The target, a macro domain-containing protein from Phapecoctavirus: MLKMKTGNLIDAAKTGEVTVIAHCCNCMCNMGAGIAPQIKYAFPYAYEADLATGAGNQKKLGSFSLGEPEDYPNPMVYNLYGQYRYGYNSKGRQLDYDALYDALAAMAMDLHNYDKGDQPAHKIGLPMIGAGHAGGNWAIIEVMIKETLVKAGHDVTIYKL

The starting design, a 63-residue helical minibinder: SRRRLERYMEFLEQIAEEYRNDPERLRAYFEESRELYYDPELSPEEAEELKRFYEELRERFRR

Structure prediction before any mutation:
């Protein structure tokens, strides 16, 4: 199921309301725009996971890195490589729709490695991923989320401020 | 590439199905989706094919 909620994703992740979060990440290891600085500050292990992949590797497009927490209720954080560069000065859209789709699909499959025999399933929280500074069209991105995460059986909540 | 073209055509079809009974939103989302033509990983021929596909979808769902 996919639903929308007015609220702060970072707060929801800190309280255990959601247990998995994801965000659109550039391949340059720069968490400086959009929600990324908040993720870096609140969940520094997510940035550490990003750094481990190396900056500037175009082959990261369409993949992810995973920041795994040590302690509940801190969330698993998926860094989804849906854009190569960052910055407000780009004349074009930074988001690569094909790459974001591949990253979401890979996340959807990867999450099943963390399924337990006991339910509930993962509680995924997303921002309006890809639609902010990356310049993506939310209608397209919503279709991607439905076709990847939701189709794989995951419940998804979109947090909008 | 051909895979990107087919994926983008699928996105447009799914937007059309999702919003087929909301012509105001459908029109707005189709206009915003025109940026897909300018994906540098599409050949000029693929971009043109996508434009034709979009125009065909738009004609089907104009009402």
């Amino acid at each position: 199921m996919l639903k929308m909620k007015t609220g702060n994703l970072i707060d929801a992740a800190k309280t255990g309301e959601v247990t998995v979060i994801a965000h659109c990440c550039n391949c340059m290891c720069n968490m400086g725009a959009g929600i990324a600085p908040q993720i870096k500050y609140a969940f520094p292990y997510a940035y550490e996971a990003d750094l481990a992949t190396g900056a500037g590797n175009q082959k990261k497009l369409g993949s992810f890195s995973l920041g795994e927490p040590e302690d509940y209720p801190n969330p698993m954080v998926y860094n989804l490589y849906g854009q190569y560069r960052y910055g407000y000065n780009s004349k074009g859209r930074q988001l690569d729709y094909d790459a974001l789709y591949d990253a979401l699909a890979a996340m959807a499959m990867d999450l099943h490695n963390y399924d337990k025999g006991d339910q509930p399933a993962h509680k995924i929280g997303l921002p309006m991923i890809g639609a902010g500074h990356a310049g993506g069209n939310w209608a397209i991105i919503e279709v991607m989320i439905k076709e990847t995460l939701v189709k794989a059986g995951h419940d998804v909540t979109i947090y909008k401020l | 590439s051909r895979r990107r073209l087919e994926r983008y055509m699928e996105f447009l079809e799914q937007i059309a199905e999702e919003y087929r009974n909301d012509p105001e939103r459908l029109r707005a989302y189709f206009e915003e989706s025109r940026e897909l033509y300018y994906d540098p990983e599409l050949s000029p021929e693929e971009a043109e094919e996508l434009k034709r596909f979009y125009e065909e979808l738009r004609e089907r769902f104009r009402r």

The target site combined nonpolar and aromatic residues (Tyr97, Tyr101, Ala139, Ile140, Val143, Met144) with charged ones (Asp98, Asp102, Glu142, Lys146, Glu147), all in helices. Loops added Arg93, Asp96 and Asn137. Below, residues numbered up to 63 are the binder's, and higher numbers are the target's.

All structures and binding changes here were computed, not measured. Each design was made from the best one so far, called the baseline, and compared with it.

## Design 1: Glu18 and Leu36

The first design put alanine in place of Glu18 in helix 1 and tyrosine in place of Leu36 in helix 2. The starting binder could not be placed reliably on the target, so neither had known contacts. Predicted affinity fell. Placement stayed uncertain, and neither edit could be singled out.

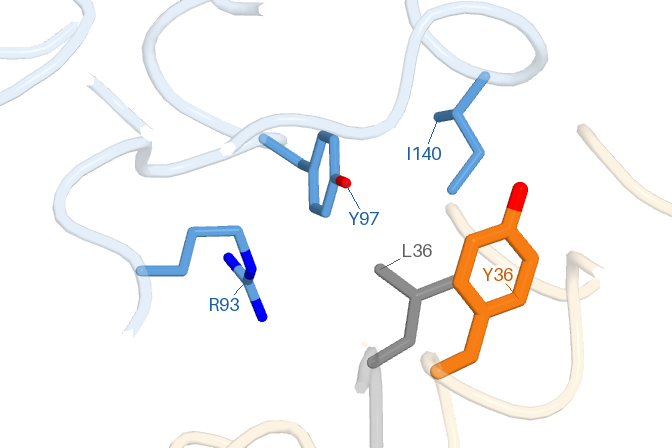
Tyrosine (orange) in place of Leu36 (gray), with target residues Arg93, Tyr97 and Ile140 in blue. Dashes in these pictures mark polar contacts in a single prediction; the description keeps to bonds found in a majority of the models.

## Design 2: Ile15

Valine in place of Ile15 shortened a helix 1 side chain whose partners were unknown. This was a poorer predicted binder, with no dependable structure to explain why.

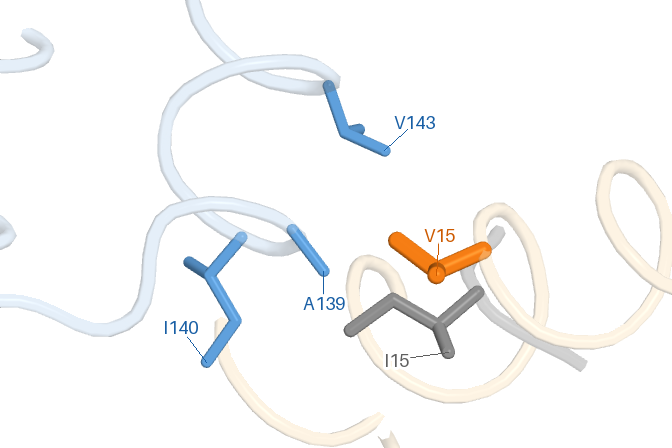
Valine in place of Ile15, with target Ala139, Ile140 and Val143.

## Design 3: Ile15

Glutamate in place of Ile15 brought a negative charge to the same position. The modelled interaction got weaker, and the binder's position remained unresolved.

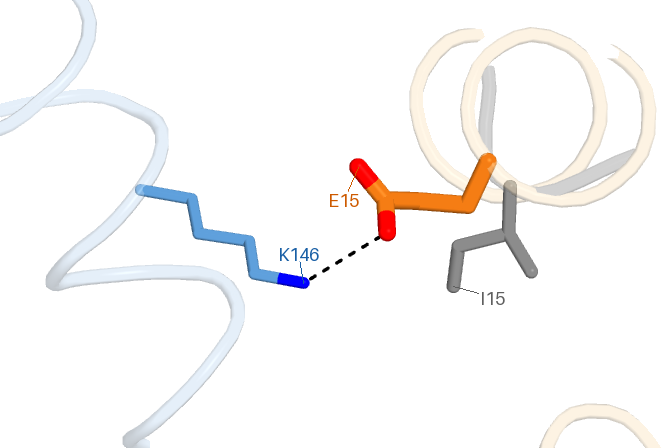
Glutamate in place of Ile15, with target Lys146 and the old binder laid onto the new pose.

## Design 4: Ser33

Next came aspartate in place of Ser33 in helix 2, also without established contacts. The design was inferior by the score. Aspartate generally suits helix interiors poorly, though no reliable complex was available to suggest a cause.

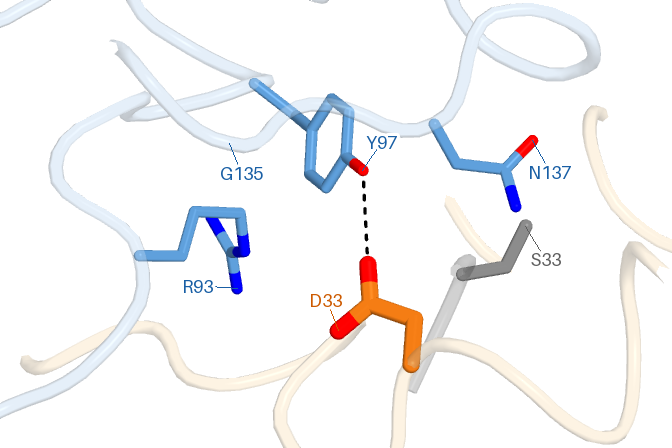
Aspartate in place of Ser33, with target Arg93, Tyr97 and Asn137 and the old binder overlaid on the new pose.

## Design 5: Phe11

Leucine in place of Phe11 removed a helix 1 aromatic ring whose contacts were likewise unknown. Predicted affinity rose, and this became the baseline. The binder now had a well-defined position, with Leu11 against target Tyr101 and Met144. The smaller, still nonpolar side chain probably fitted this patch more comfortably.

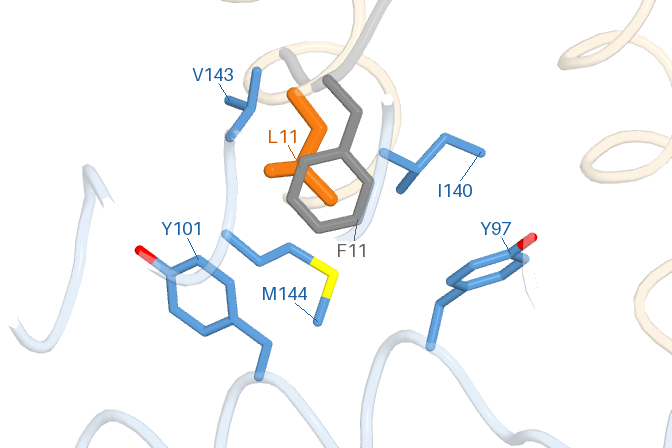
Leucine in place of Phe11, with target Tyr101, Ile140 and Met144.

## Design 6: Leu11

Valine in place of Leu11 trimmed the side chain touching Tyr101 and Met144. The modelled interaction got much weaker, and the placement became uncertain again. Valine may have been too short to fill the space, and it also favors helices less than leucine does.

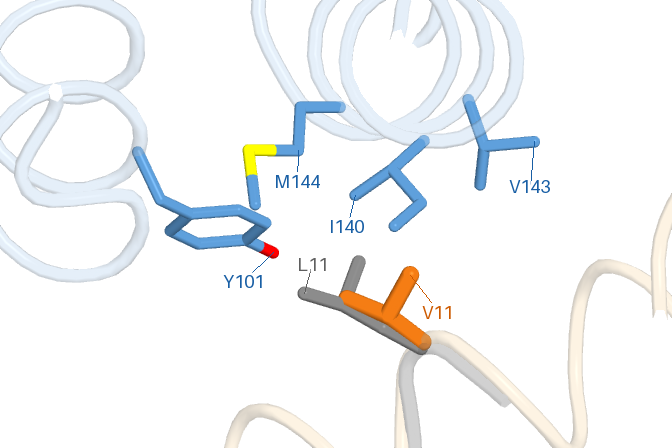
Valine in place of Leu11, with target Tyr101, Ile140, Val143 and Met144.

## Design 7: Glu35

This design put tryptophan in place of Glu35, a helix 2 residue that formed a salt bridge with target Arg93 and both touched and hydrogen-bonded to Tyr97. Predicted affinity fell sharply. No trustworthy arrangement emerged, plausibly because a bulky neutral ring could not replace those polar interactions.

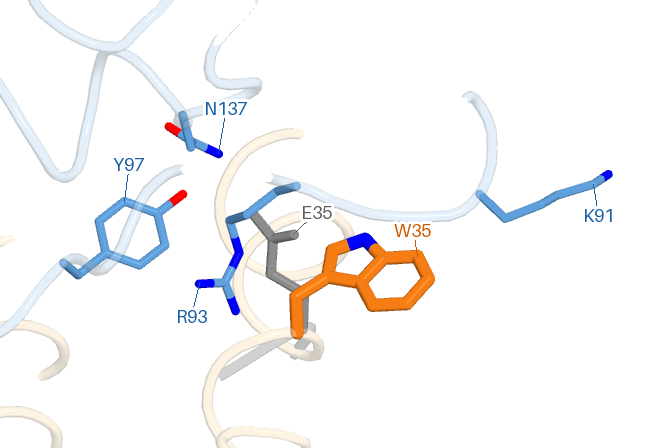
Tryptophan in place of Glu35, with target Lys91, Arg93, Tyr97 and Asn137.

## Design 8: Ile15 and Tyr54

Valine in place of Ile15 came with histidine in place of Tyr54. Ile15 had rested on target Ile140 and Val143, while Tyr54, in helix 3, had no lasting target contact. The pair was predicted to boost binding, and both edits were kept.

Val15 touched Ala139 as well as Ile140 and Val143, and His54 stayed unengaged. Gln14 gained contact with Val143 and Tyr19 with Ala139, while Tyr8 left Asp98, Tyr29 left Ala139, and Asp39 no longer sat near the like-charged Asp96. The binder apparently reseated itself. Since valine alone had been unfavorable in design 2, the difference could reflect Leu11, His54 or both.

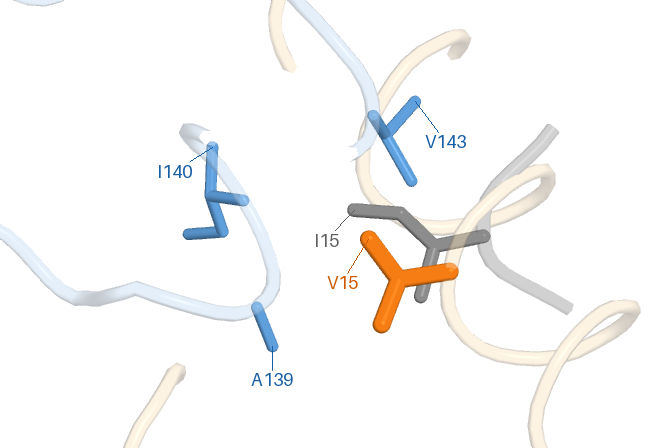
Valine in place of Ile15, with target Ala139, Ile140 and Val143.

## Design 9: Gln14 and Leu36

Phenylalanine went in place of both Gln14, which lay against target Val143 and Glu147, and Leu36, which touched Tyr97. The result was a far poorer predicted binder that could not be placed with confidence. Either ring might have crowded the interface.

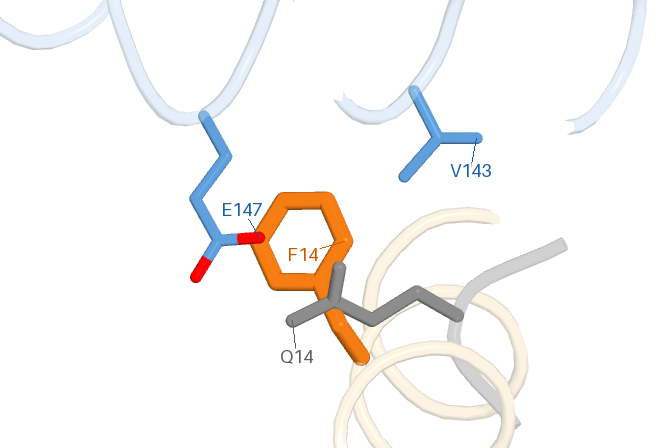
Phenylalanine in place of Gln14, with target Val143 and Glu147.

## Design 10: Glu41

Leucine in place of Glu41 changed a loop residue with no consistent target partner. The design was superior by the score and became the baseline. Leu41 only grazed target Asp96, while Leu36 gained contact with Ile140. Removing a negative charge near Asp96 may have contributed, but so light a touch explained little.

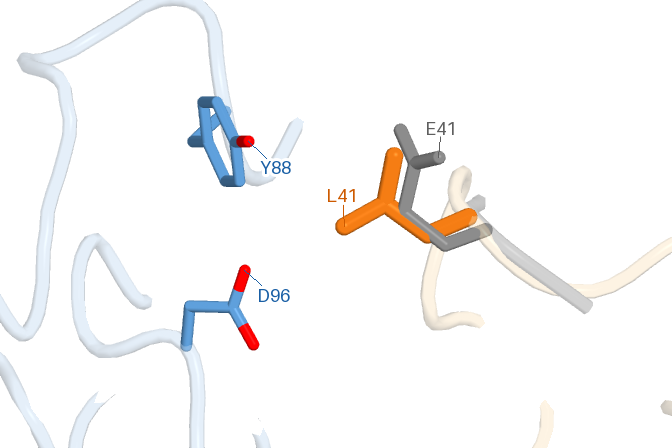
Leucine in place of Glu41, with target Tyr88 and Asp96.

## Design 11: Glu35

Tryptophan in place of Glu35 was tried on the newer baseline, where the glutamate lay against Arg93 in a salt bridge. The edit was predicted to diminish binding greatly. Trp35 found no stable partner, and Tyr29 and Leu36 both lost Ile140. Together with design 7, this suggested that the charge pairing helped position helix 2.

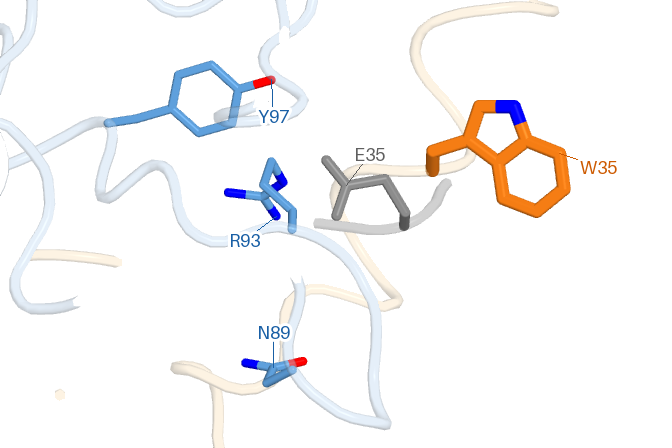
Tryptophan in place of Glu35, with target Asn89, Arg93 and Tyr97.

## Design 12: Leu41

Valine in place of Leu41 shortened the loop residue that brushed Asp96. Predicted affinity fell steeply. Val41 made no persistent target contact, Leu36 lost Ile140, and Tyr29 gained Ala139. Because valine is also neutral, charge removal alone seemed unable to explain leucine's advantage. Side-chain shape may have influenced the loop's conformation.

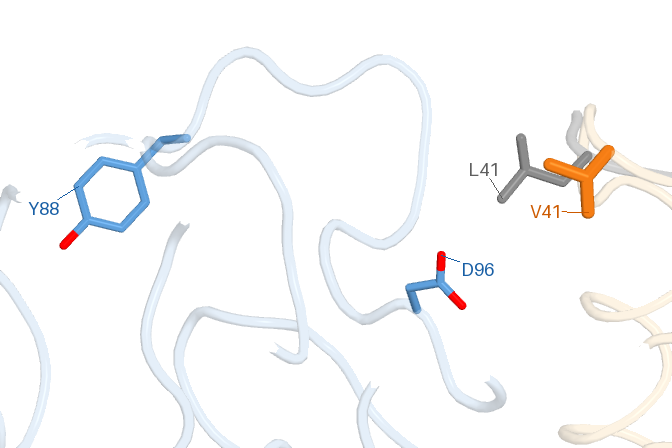
Valine in place of Leu41, with target Tyr88 and Asp96.

## Design 13: Leu11

Here lysine went in place of Leu11, which sat among target Tyr101, Ile140 and Met144. By the score, the design was far inferior, and its placement was unreliable. Burying a charge among those nonpolar neighbors was probably costly.

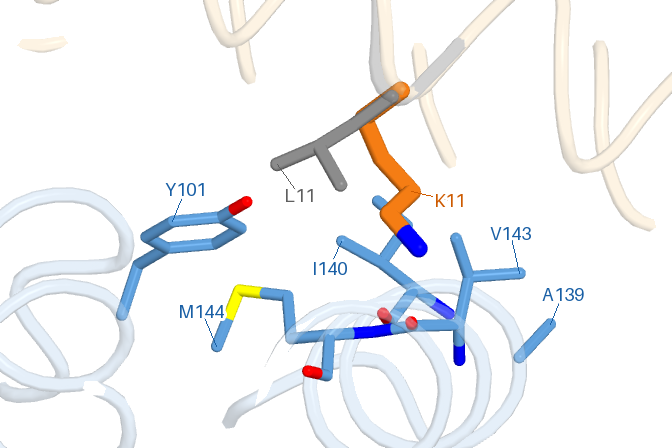
Lysine in place of Leu11, laid onto the earlier pose, with target Tyr101, Ile140 and Met144.

## Design 14: Arg3 and Arg4

Helix 1 received tyrosine in place of Arg3 and isoleucine in place of Arg4. Arg3 had formed salt bridges with target Asp98 and Asp102, while Arg4 paired with Asp96 and touched Asp98. The modelled interaction became far weaker, with no clear binding position. Losing positive charge opposite these aspartates was the likely cause, although the two edits were not separated.

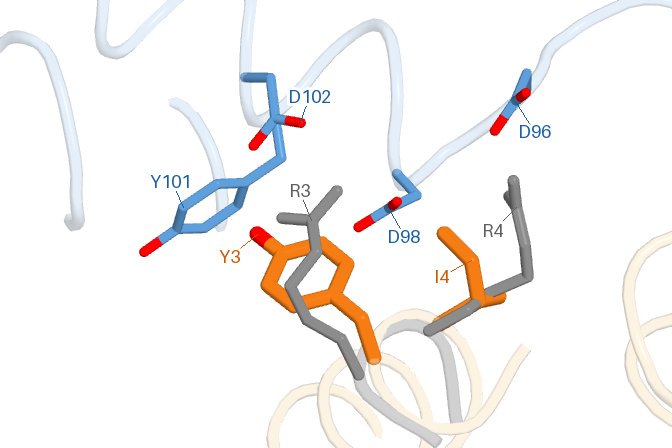
Tyrosine in place of Arg3 and isoleucine in place of Arg4, laid onto the earlier pose, with target Asp96, Asp98 and Asp102.

## Design 15: Glu10 and Tyr29

Serine in place of Glu10 in helix 1 accompanied phenylalanine in place of Tyr29 in helix 2. Glu10 had no regular target contact, and Tyr29 touched Ile140. Predicted affinity rose substantially, and both edits were carried forward.

Phe29 lay against Asn137, Ala139 and Ile140, Ser10 remained unengaged, and Leu36 lost Ile140. Dropping the hydroxyl may have let the ring settle more snugly, while removing Glu10 may have eased repulsion from an acidic site. Neither edit was tested alone.

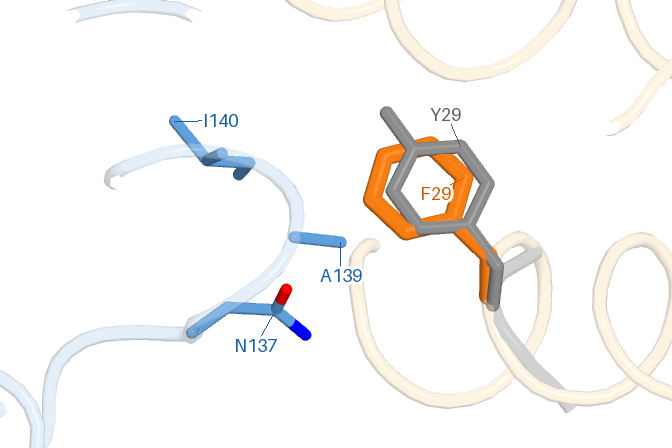
Phenylalanine in place of Tyr29, with target Asn137, Ala139 and Ile140.

## Design 16: Phe29 and Leu36

Valine in place of Phe29 was paired with methionine in place of Leu36. The ring had covered Asn137, Ala139 and Ile140, and the leucine touched Tyr97. This made a poorer predicted binder, so the baseline stood.

Val29 reached only Ala139. Met36 touched Tyr97 and Ile140, and target Asp98 gained a salt bridge from Arg4, plus packing and a hydrogen bond to its backbone from Tyr8. These additions perhaps could not make up for the missing ring, though methionine might also have been unfavorable.

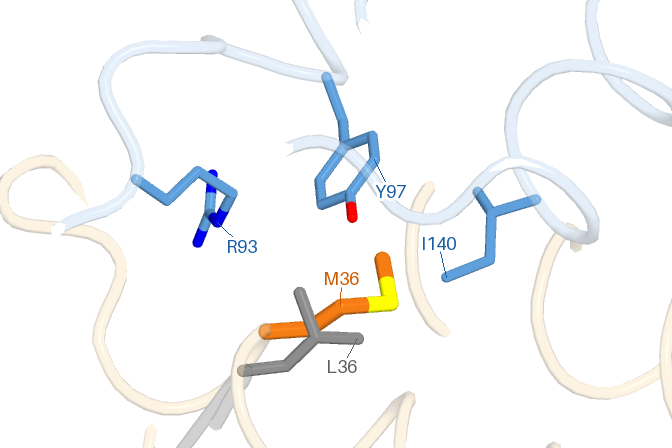
Methionine in place of Leu36, with target Arg93, Tyr97 and Ile140.

## What the target wanted

The best overall was design 15, a far better predicted binder than the start, carrying Ser10, Leu11, Val15, Phe29, Leu41 and His54: SRRRLERYMSLLEQVAEEYRNDPERLRAFFEESRELYYDPLLSPEEAEELKRFHEELRERFRR

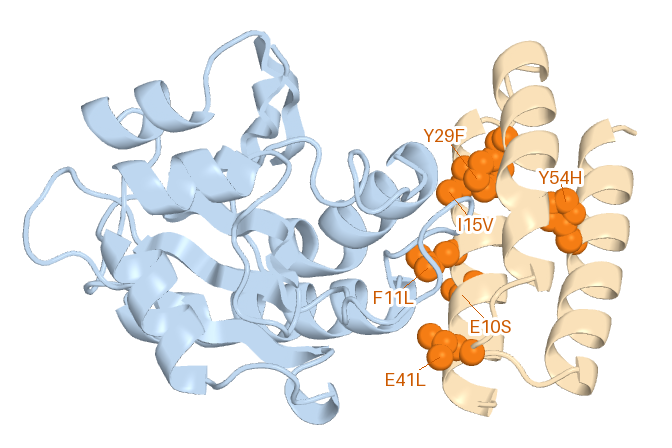
The final complex, with the target pale blue, the binder pale orange and side chains that differ from the start as orange spheres.

The predictions favored a closely fitted nonpolar center. Binder Leu11 met target Tyr101, Ile140 and Met144, and was preferred to phenylalanine, valine or lysine. A compact Val15 covered Ala139, Ile140 and Val143, and an aromatic Phe29 spanned Asn137, Ala139 and Ile140, although each arrived alongside another edit. Tyr8 and Leu36 against Tyr97, Gln14 against Val143 and Glu147, and Tyr19 against Ala139 extended the packing.

Around that center, the predictions favored complementary polar groups. Arg3, Arg4 and Arg7 faced the target's Asp96, Asp98 and Asp102 cluster, Glu35 and Asp39 paired with Arg93, Glu18 paired with Lys146 despite nearby Glu142, and Glu32 hydrogen-bonded to Asn137. Leucine was preferred at loop position 41, for reasons the contacts left unclear.

By these predictions, the changes to avoid were shrinking or charging position 11, shortening Leu41, and replacing Glu35 with tryptophan. Paired edits also argued against removing Arg3 and Arg4 together, adding rings at both 14 and 36, or giving up the ring at 29 alongside methionine at 36.